Researcher: The target is an ArsR family transcriptional regulator from Actinomycetota: MPDLDPVIHAQARLKVVTALASVPAGDVLAFPRLQELTDMTAGNLSTHLRKLEDAGYVSVEKAHKGRTPVTWVGLTDRGRLAFREYREALQALLDPGPDDAGSDAQPRAAPVPGDAEAEVHGQIDDTEGRG

The starting minibinder is: SEELKKFRKKFAENFVDIAKTIFVKHPEMLISEPIRDFLRFLISFFDKAAKRAIKAGEDPTEYIEAKRFFEYLLKKGEELAANQ

This is the structural model for those sequences.
């Protein structure tokens, strides 16, 4: 299994981190805005924000806009780095094994022998569309 | 192996769902340069996943559809950024 950050590699938390990464570093979103962007209930969002905050990936600041309470949420510098590293781990998971180059700019010419006489026939000289 | 195959399918489903939730409903978020970089990563990731599936004799459809979807989102983000 890939070595993916388990705090980020959860569908709900990945969604939250993705939404927070959409604003510039140092900027924050109000909790209701983040709830709207992620389409999560307040309780669900609060639970996942606590896990992200415990990891140091988000900041949660309770403040006031005038006399109205507002909770501000943002990705920390550590959280932005962790998300970048998560992306890199994903890429490394997919690429290095089979192709080494991580690109298929060369269509695996080296393994072409199956291409010519593939028993399936579906992908070669039977361009007449036989499967 | 089987575990990696299941992971790639689940990963495709997860990111398509996330993108539908955030970027289809809130396309202004696509103007973000970090988000457009992330979309380029996803496009490349699923392009390679589709090609591996084809070489392995597996169904690549889900990966091809995910790639096309993220290409659409990236193009939309680039258009929005150009219009500011």
């Amino acid at each position: 299994m890939p070595d993916l950050d388990p705090v980020i590699h959860a569908q709900a938390r990945l969604k939250v981190v993705t939404a927070l990464a959409s604003v510039p570093a140092g900027d924050v979103l109000a909790f209701p805005r983040l709830q709207e962007l992620t389409d999560m209930t307040a309780g669900n969002l609060s639970t996942h924000l606590r896990k992200l905050e415990d990891a140091g990936y988000v900041s949660v600041e309770k403040a006031h806009k005038g006399r109205t309470p507002v909770t501000w949420v943002g990705l920390t510098d550590r959280g932005r780095l962790a998300f970048r590293e998560y992306r890199e781990a994903l890429q490394a998971l997919l690429d290095p094994g089979p192709d080494d180059a991580g690109s298929d700019a060369q269509p695996r010419a080296a393994p072409v022998p199956g291409d010519a006489e593939a028993e399936v026939h579906g992908q070669i000289d039977d361009t007449e569309g036989r499967g | 192996s089987e575990e990696l195959k299941k992971f790639r399918k689940k990963f495709a489903e997860n990111f398509v769902d996330i993108a539908k939730t955030i970027f289809v409903k809130h396309p202004e978020m696509l103007i973000s340069e970090p988000i457009r970089d992330f979309l380029r990563f996803l496009i490349s990731f699923f392009d390679k996943a589709a090609k591996r599936a084809i070489k392995a004799g597996e169904d690549p459809t889900e990966y091809i559809e995910a790639k096309r979807f993220f290409e659409y989102l990236l193009k939309k983000g680039e258009e929005l950024a150009a219009n500011q």

Modeller: Every structure and binding outcome here comes from prediction, not measurement.

Researcher: What about changing binder methionine 29 to histidine and serine 32 to aspartate? The methionine touches target Leu37, and the serine hydrogen-bonds to the backbone of target Ser22.

Modeller: This mutant is predicted to be strongly deleterious, so the start remains the baseline. Its pose is too uncertain for contacts to explain why.

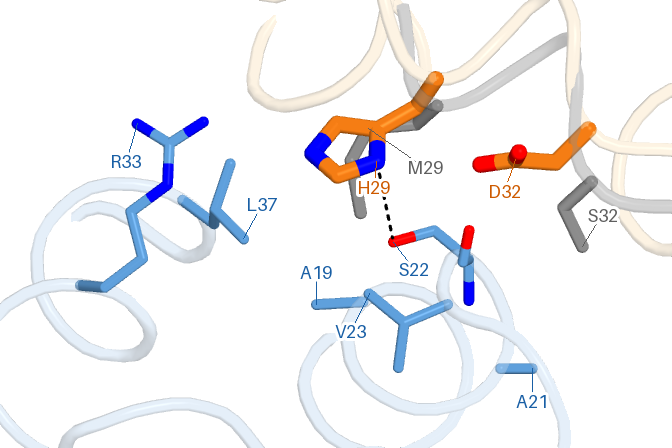
Methionine 29 to histidine and serine 32 to aspartate near target Ser22 and Leu37, with old side chains gray, new ones orange and target residues blue. These views use one predicted model apiece and draw its polar contacts as dashes; a bond that most other predictions lack is treated as absent in the text.

Researcher: And aspartate 17 to histidine, threonine 21 to tyrosine, phenylalanine 23 to histidine and histidine 26 to asparagine? The originals contact target Gln11, Lys15, Thr18 and Glu36 through Thr38.

Modeller: They are expected to reduce affinity sharply. The binder shifts, its Tyr21 reaches target Glu36 and Leu37, and its His23 makes no stable contact. The bulky tyrosine may displace the first helix.

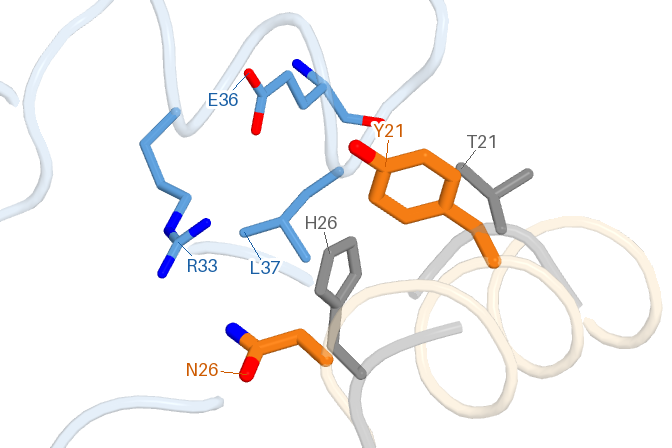
Threonine 21 to tyrosine and histidine 26 to asparagine near target Arg33, Glu36 and Leu37.

Researcher: What of phenylalanine 7 to leucine and arginine 52 to glutamate? The ring meets target Leu4, His9, Leu90 and Leu93; the arginine contacts target Leu94 and pairs with Asp95.

Modeller: The prediction is neutral. Both replacements only graze the target, but new packing by binder Phe11 and a salt bridge from binder Asp17 to target Lys15 may compensate.

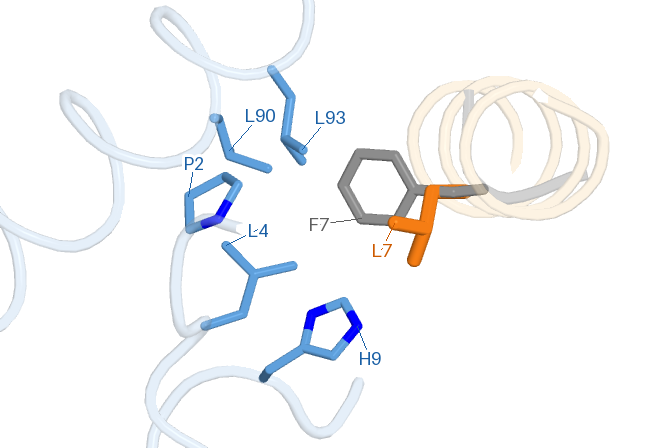
Phenylalanine 7 to leucine near target His9 and Leu93.

Researcher: Suppose phenylalanine 7 to leucine accompanies asparagine 14 to isoleucine, phenylalanine 45 to glutamate and arginine 52 to serine? Binder Asn14 touches target Gln11, and binder Phe45 touches target Leu90 and Leu94.

Modeller: That is predicted to be beneficial and becomes the baseline. Binder Ile14 keeps the glutamine contact and Ser52 disengages, while binder Leu4, Leu7, Arg8 and Glu45 meet target Leu94. Enclosing that leucine may help, though no substitution is isolated.

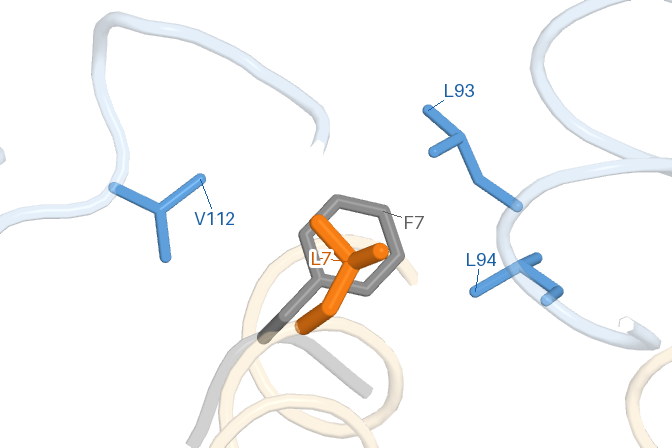
Phenylalanine 7 to leucine near target Leu93 and Leu94.

Researcher: How about isoleucine 14 to phenylalanine, beside target Gln11, and phenylalanine 38 to glutamate, against target Phe83 and Arg87?

Modeller: Expect greatly reduced affinity. The new ring spreads across target His9 through Gln11 and Leu14, and the pose moves. The glutamate pairs with target Arg87, perhaps a poor exchange for aromatic packing.

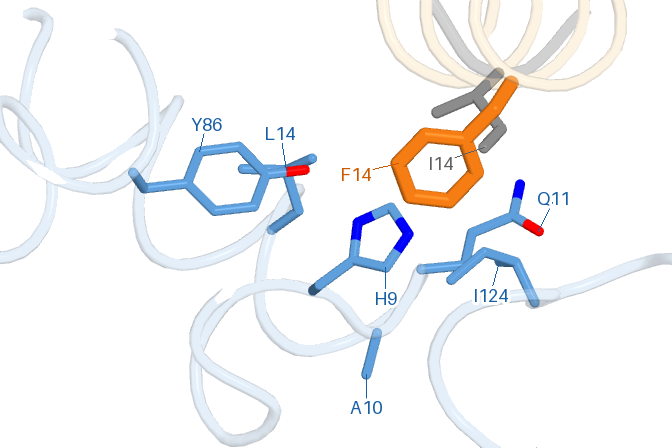
Isoleucine 14 to phenylalanine near target His9, Gln11 and Leu14.

Researcher: And leucine 7 to phenylalanine, phenylalanine 11 to leucine and glutamate 45 to leucine? On the target, the first touches Leu93 and Leu94, the second Leu4, His9 and Leu90, and the third Leu94.

Modeller: These are expected to enhance affinity and are carried forward. All three replacements contact target Leu90 and Leu94, with the ring also reaching Leu4 and Leu93. This oily patch probably suits hydrocarbon better than a carboxylate.

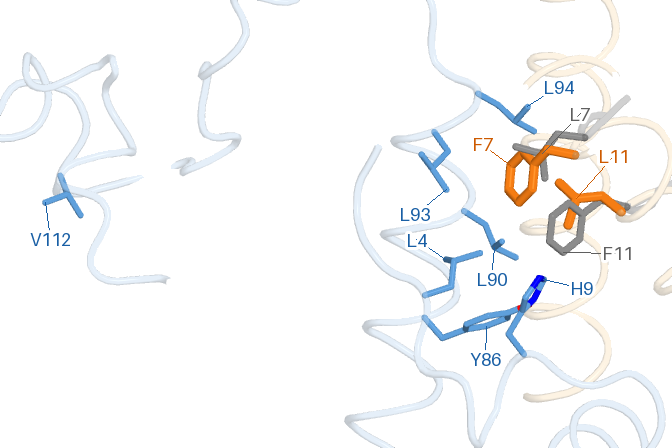
Leucine 7 to phenylalanine and phenylalanine 11 to leucine near target Leu90, Leu93 and Leu94.

Researcher: What about phenylalanine 7 to isoleucine, arginine 8 to tryptophan, histidine 26 to tryptophan and serine 32 to glutamate? The first two touch that patch; the others hydrogen-bond to the target backbone at Glu36 and Ser22.

Modeller: The predicted effect is strongly deleterious. In a shifted pose, binder Trp8 occupies the patch, Ile7 leaves it, and Glu32 loses the serine's hydrogen bond. That tryptophan may crowd out its neighbor.

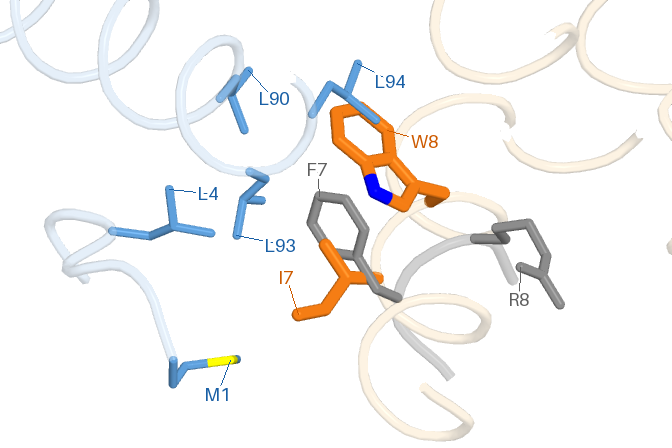
Phenylalanine 7 to isoleucine and arginine 8 to tryptophan near target Met1, Leu90 and Leu94.

Researcher: Consider isoleucine 18 to threonine, isoleucine 22 to lysine, isoleucine 35 to glutamine and leucine 45 to valine. The isoleucines line the target helix from Leu14 to Ser22; the leucine meets target Leu90, Gln91 and Leu94.

Modeller: They are expected to reduce affinity greatly. The lysine and glutamine hydrogen-bond to target Thr18 and Ser22, but all the replacements except glutamine touch less of the target. Polar bonds apparently cannot repay the lost hydrophobic packing.

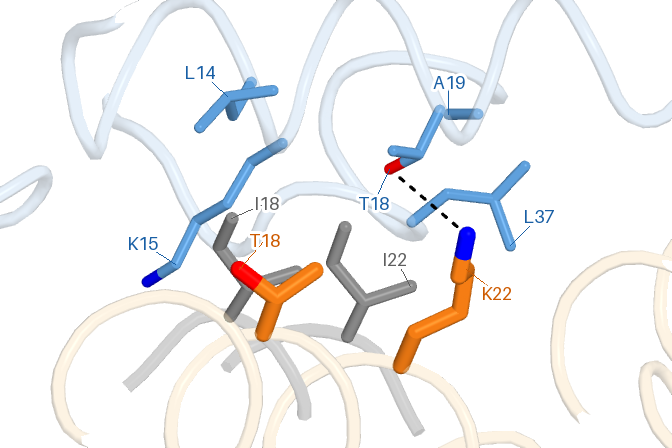
Isoleucine 22 to lysine and isoleucine 18 to threonine near target Lys15 and Thr18.

Researcher: And phenylalanine 15 to isoleucine with aspartate 17 to glutamine? The ring spans target Leu14 and Leu90, while the aspartate bonds with target Gln11 and Lys15.

Modeller: This pair is predicted to be highly deleterious. The binder moves, the isoleucine reaches only target Leu90, and the glutamine skims Gln11. Shorter reach or the missing salt bridge could be responsible.

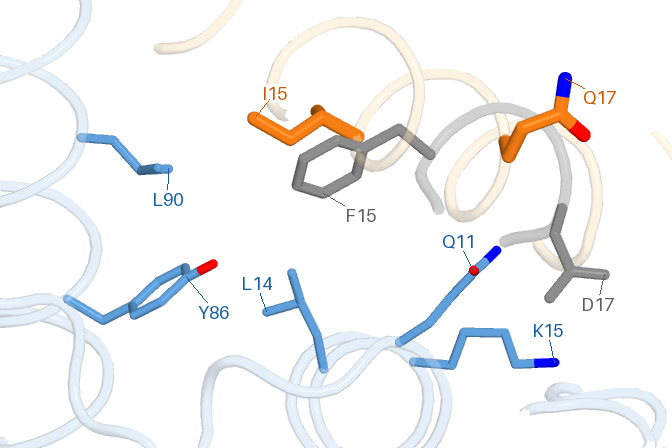
Phenylalanine 15 to isoleucine and aspartate 17 to glutamine near target Gln11, Leu14 and Lys15.

Researcher: What of isoleucine 22 to leucine, histidine 26 to glutamine and phenylalanine 41 to tryptophan? Their respective target partners are Lys15, Thr18 and Ala19; Glu36 and Leu37; and Arg87 and Gln91.

Modeller: Together they are predicted to be neutral. The histidine's hydrogen bond disappears, possibly offset by the leucine reaching target Leu37 and Thr38 and the tryptophan reaching target Leu90.

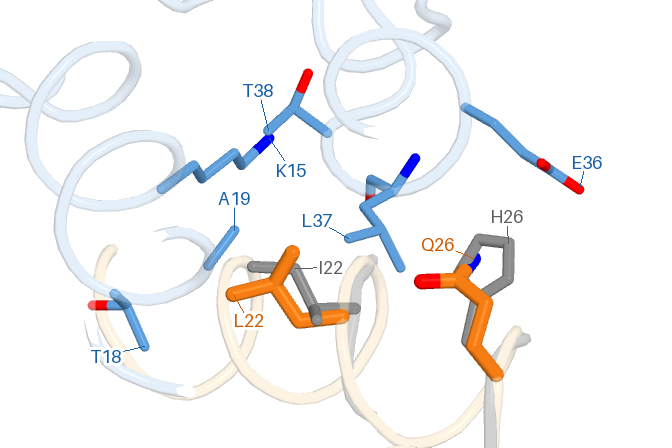
Isoleucine 22 to leucine and histidine 26 to glutamine near target Thr18 and Leu37.

Researcher: How about lysine 10 to glutamate and isoleucine 35 to alanine? The lysine has no stable partner, and the isoleucine rests on target Ser22.

Modeller: This mutant is expected to enhance affinity and becomes the baseline. The alanine retains target Ser22, which binder Phe23 and Met29 now also touch. A smaller side chain may let the binder settle closer, although the charge reversal could contribute.

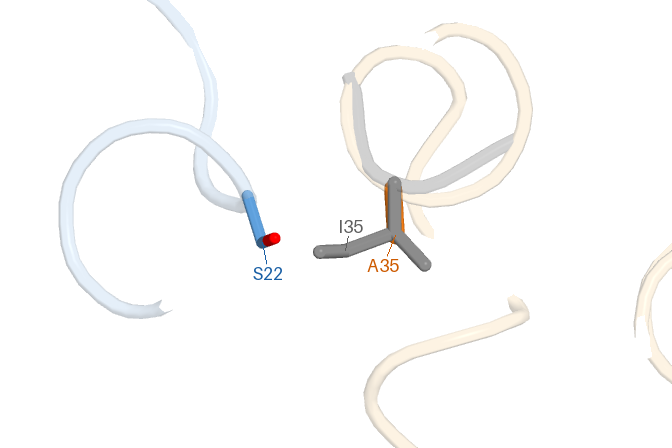
Isoleucine 35 to alanine near target Ser22.

Researcher: And proline 34 to glutamate with aspartate 37 to glutamate? Only the proline steadily touches the target, at Ser22 and Val23.

Modeller: A neutral effect is predicted. Binder Glu34 adds target Pro24, but binder Ala35 and Lys48 lose packing as the pose shifts, plausibly an even trade.

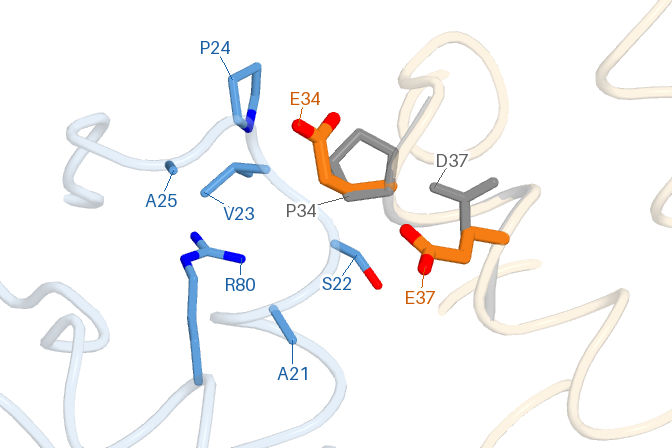
Proline 34 to glutamate and aspartate 37 to glutamate near target Val23 and Pro24.

Researcher: What about phenylalanine 7 to methionine, leucine 11 to phenylalanine, histidine 26 to glycine and leucine 45 to phenylalanine? The histidine holds target Glu36 and Leu37; the others cover the target's leucine patch.

Modeller: Predicted affinity is greatly reduced. Both new rings touch target Leu90, but the methionine keeps only Leu93 and the glycine makes little contact. Both ends of the interface probably loosen.

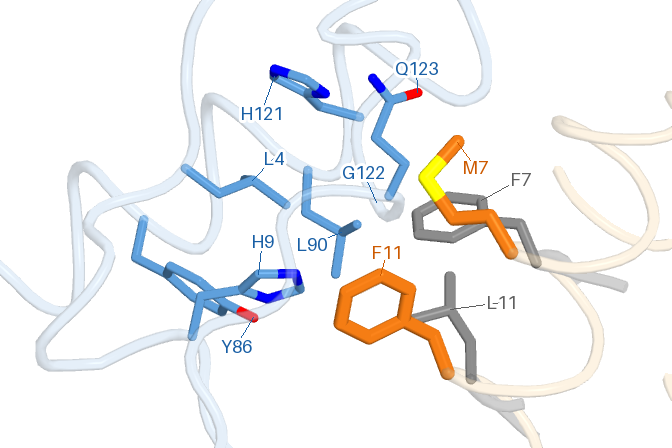
Phenylalanine 7 to methionine and leucine 11 to phenylalanine near target Leu4, His9 and Leu90.

Researcher: And proline 34 to alanine, beside target Ser22 and Val23, with aspartate 37 to glycine, off the interface?

Modeller: These are predicted to be neutral. The alanine keeps target Ser22, suggesting that its lost Val23 contact is dispensable.

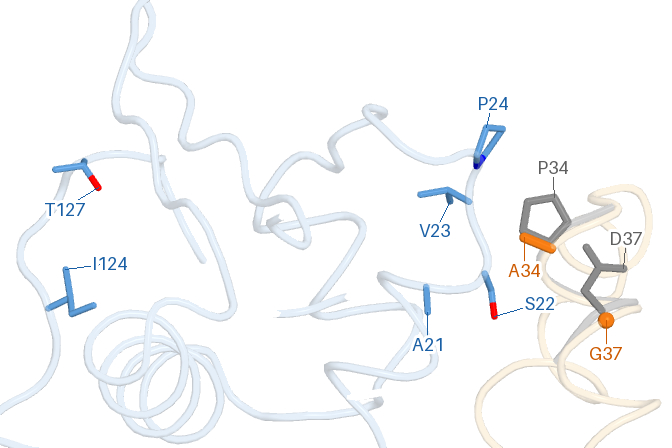
Proline 34 to alanine and aspartate 37 to glycine near target Ser22 and Val23.

Researcher: What of glutamate 13 to lysine, serine 32 to threonine and proline 34 to glutamate? The first has no lasting contact; the others meet target Ser22.

Modeller: The expected effect is neutral. Binder Lys13 stays free, Glu34 reaches target Pro24, and the threonine preserves the backbone hydrogen bond, probably through its hydroxyl.

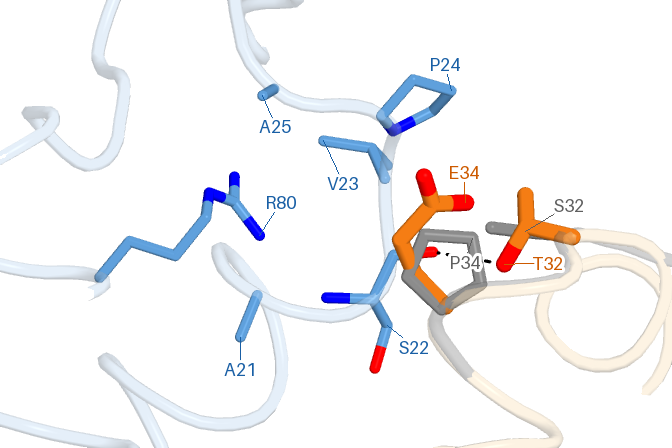
Proline 34 to glutamate and serine 32 to threonine near target Ser22 and Pro24.

Researcher: Consider leucine 11 to tryptophan, proline 34 to valine and alanine 35 to asparagine. The leucine touches target Leu90 and Leu94; the others sit against target Ser22.

Modeller: That is predicted to be severely deleterious. The tryptophan keeps only target Leu94, and the valine grazes Ala21. The asparagine retains target Ser22, but binder Phe23 and Met29 lose it, suggesting that added bulk disturbs the fit.

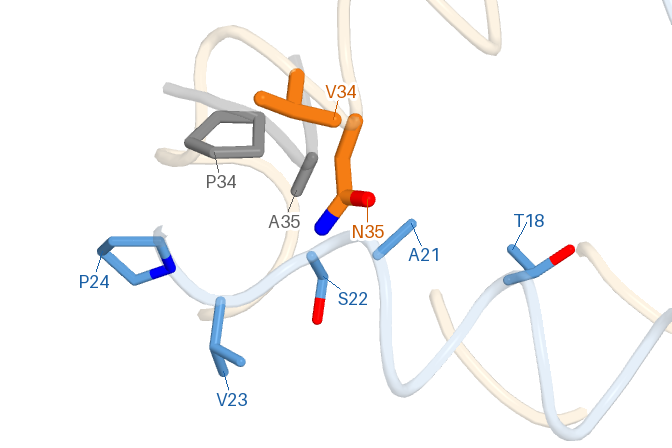
Proline 34 to valine and alanine 35 to asparagine near target Ala21 and Ser22.

Researcher: And phenylalanine 7 to methionine, on the leucine patch, with isoleucine 22 to tryptophan, against target Thr18 and Ala19?

Modeller: They are expected to reduce affinity. The methionine misses target Leu90 and Leu94, while the tryptophan trades target Ala19 for Ser22. Thinner coverage of the patch may contribute.

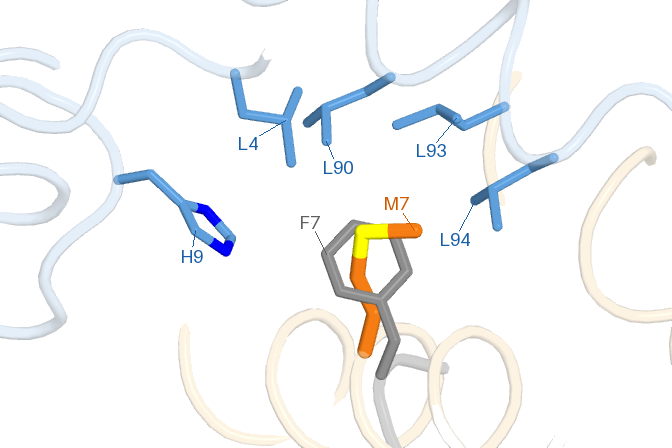
Phenylalanine 7 to methionine near target Leu4, Leu90, Leu93 and Leu94.

Researcher: Which design ranks highest overall?

Modeller: The one carrying lysine 10 to glutamate, phenylalanine 11 to leucine, asparagine 14 to isoleucine, isoleucine 35 to alanine, phenylalanine 45 to leucine and arginine 52 to serine. Together these are expected to enhance affinity greatly over the start, with a confidently modelled interface.

Its sequence is: SEELKKFRKELAEIFVDIAKTIFVKHPEMLISEPARDFLRFLISLFDKAAKSAIKAGEDPTEYIEAKRFFEYLLKKGEELAANQ

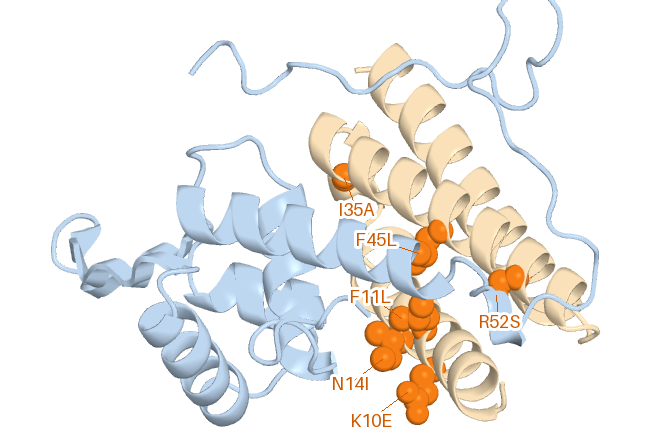
The final complex, with the target pale blue, the binder pale orange and side chains that differ from the start as orange spheres.

Researcher: What does this target want from a binder?

Modeller: The predictions favor hydrophobic cover for target Leu90, Leu93 and Leu94, supplied by binder Phe7, Leu11 and Leu45. Binder Phe15 and Phe38 bridge two target helices with aromatic rings, while aliphatic binder Ile18 and Ile22 pack around target Thr18. Near target Ser22, they favor a small residue at binder position 35 and a hydroxyl at 32. Binder Asp17 complements target Lys15, and binder His26 holds target Glu36 and Leu37.

Binder positions 13, 34 and 37 appear more tolerant. The predictions disfavor polar replacements in the central packing, tryptophan at binder positions 8, 11 or 22, and acids at 32, though each preference is inferred from substitutions made in groups.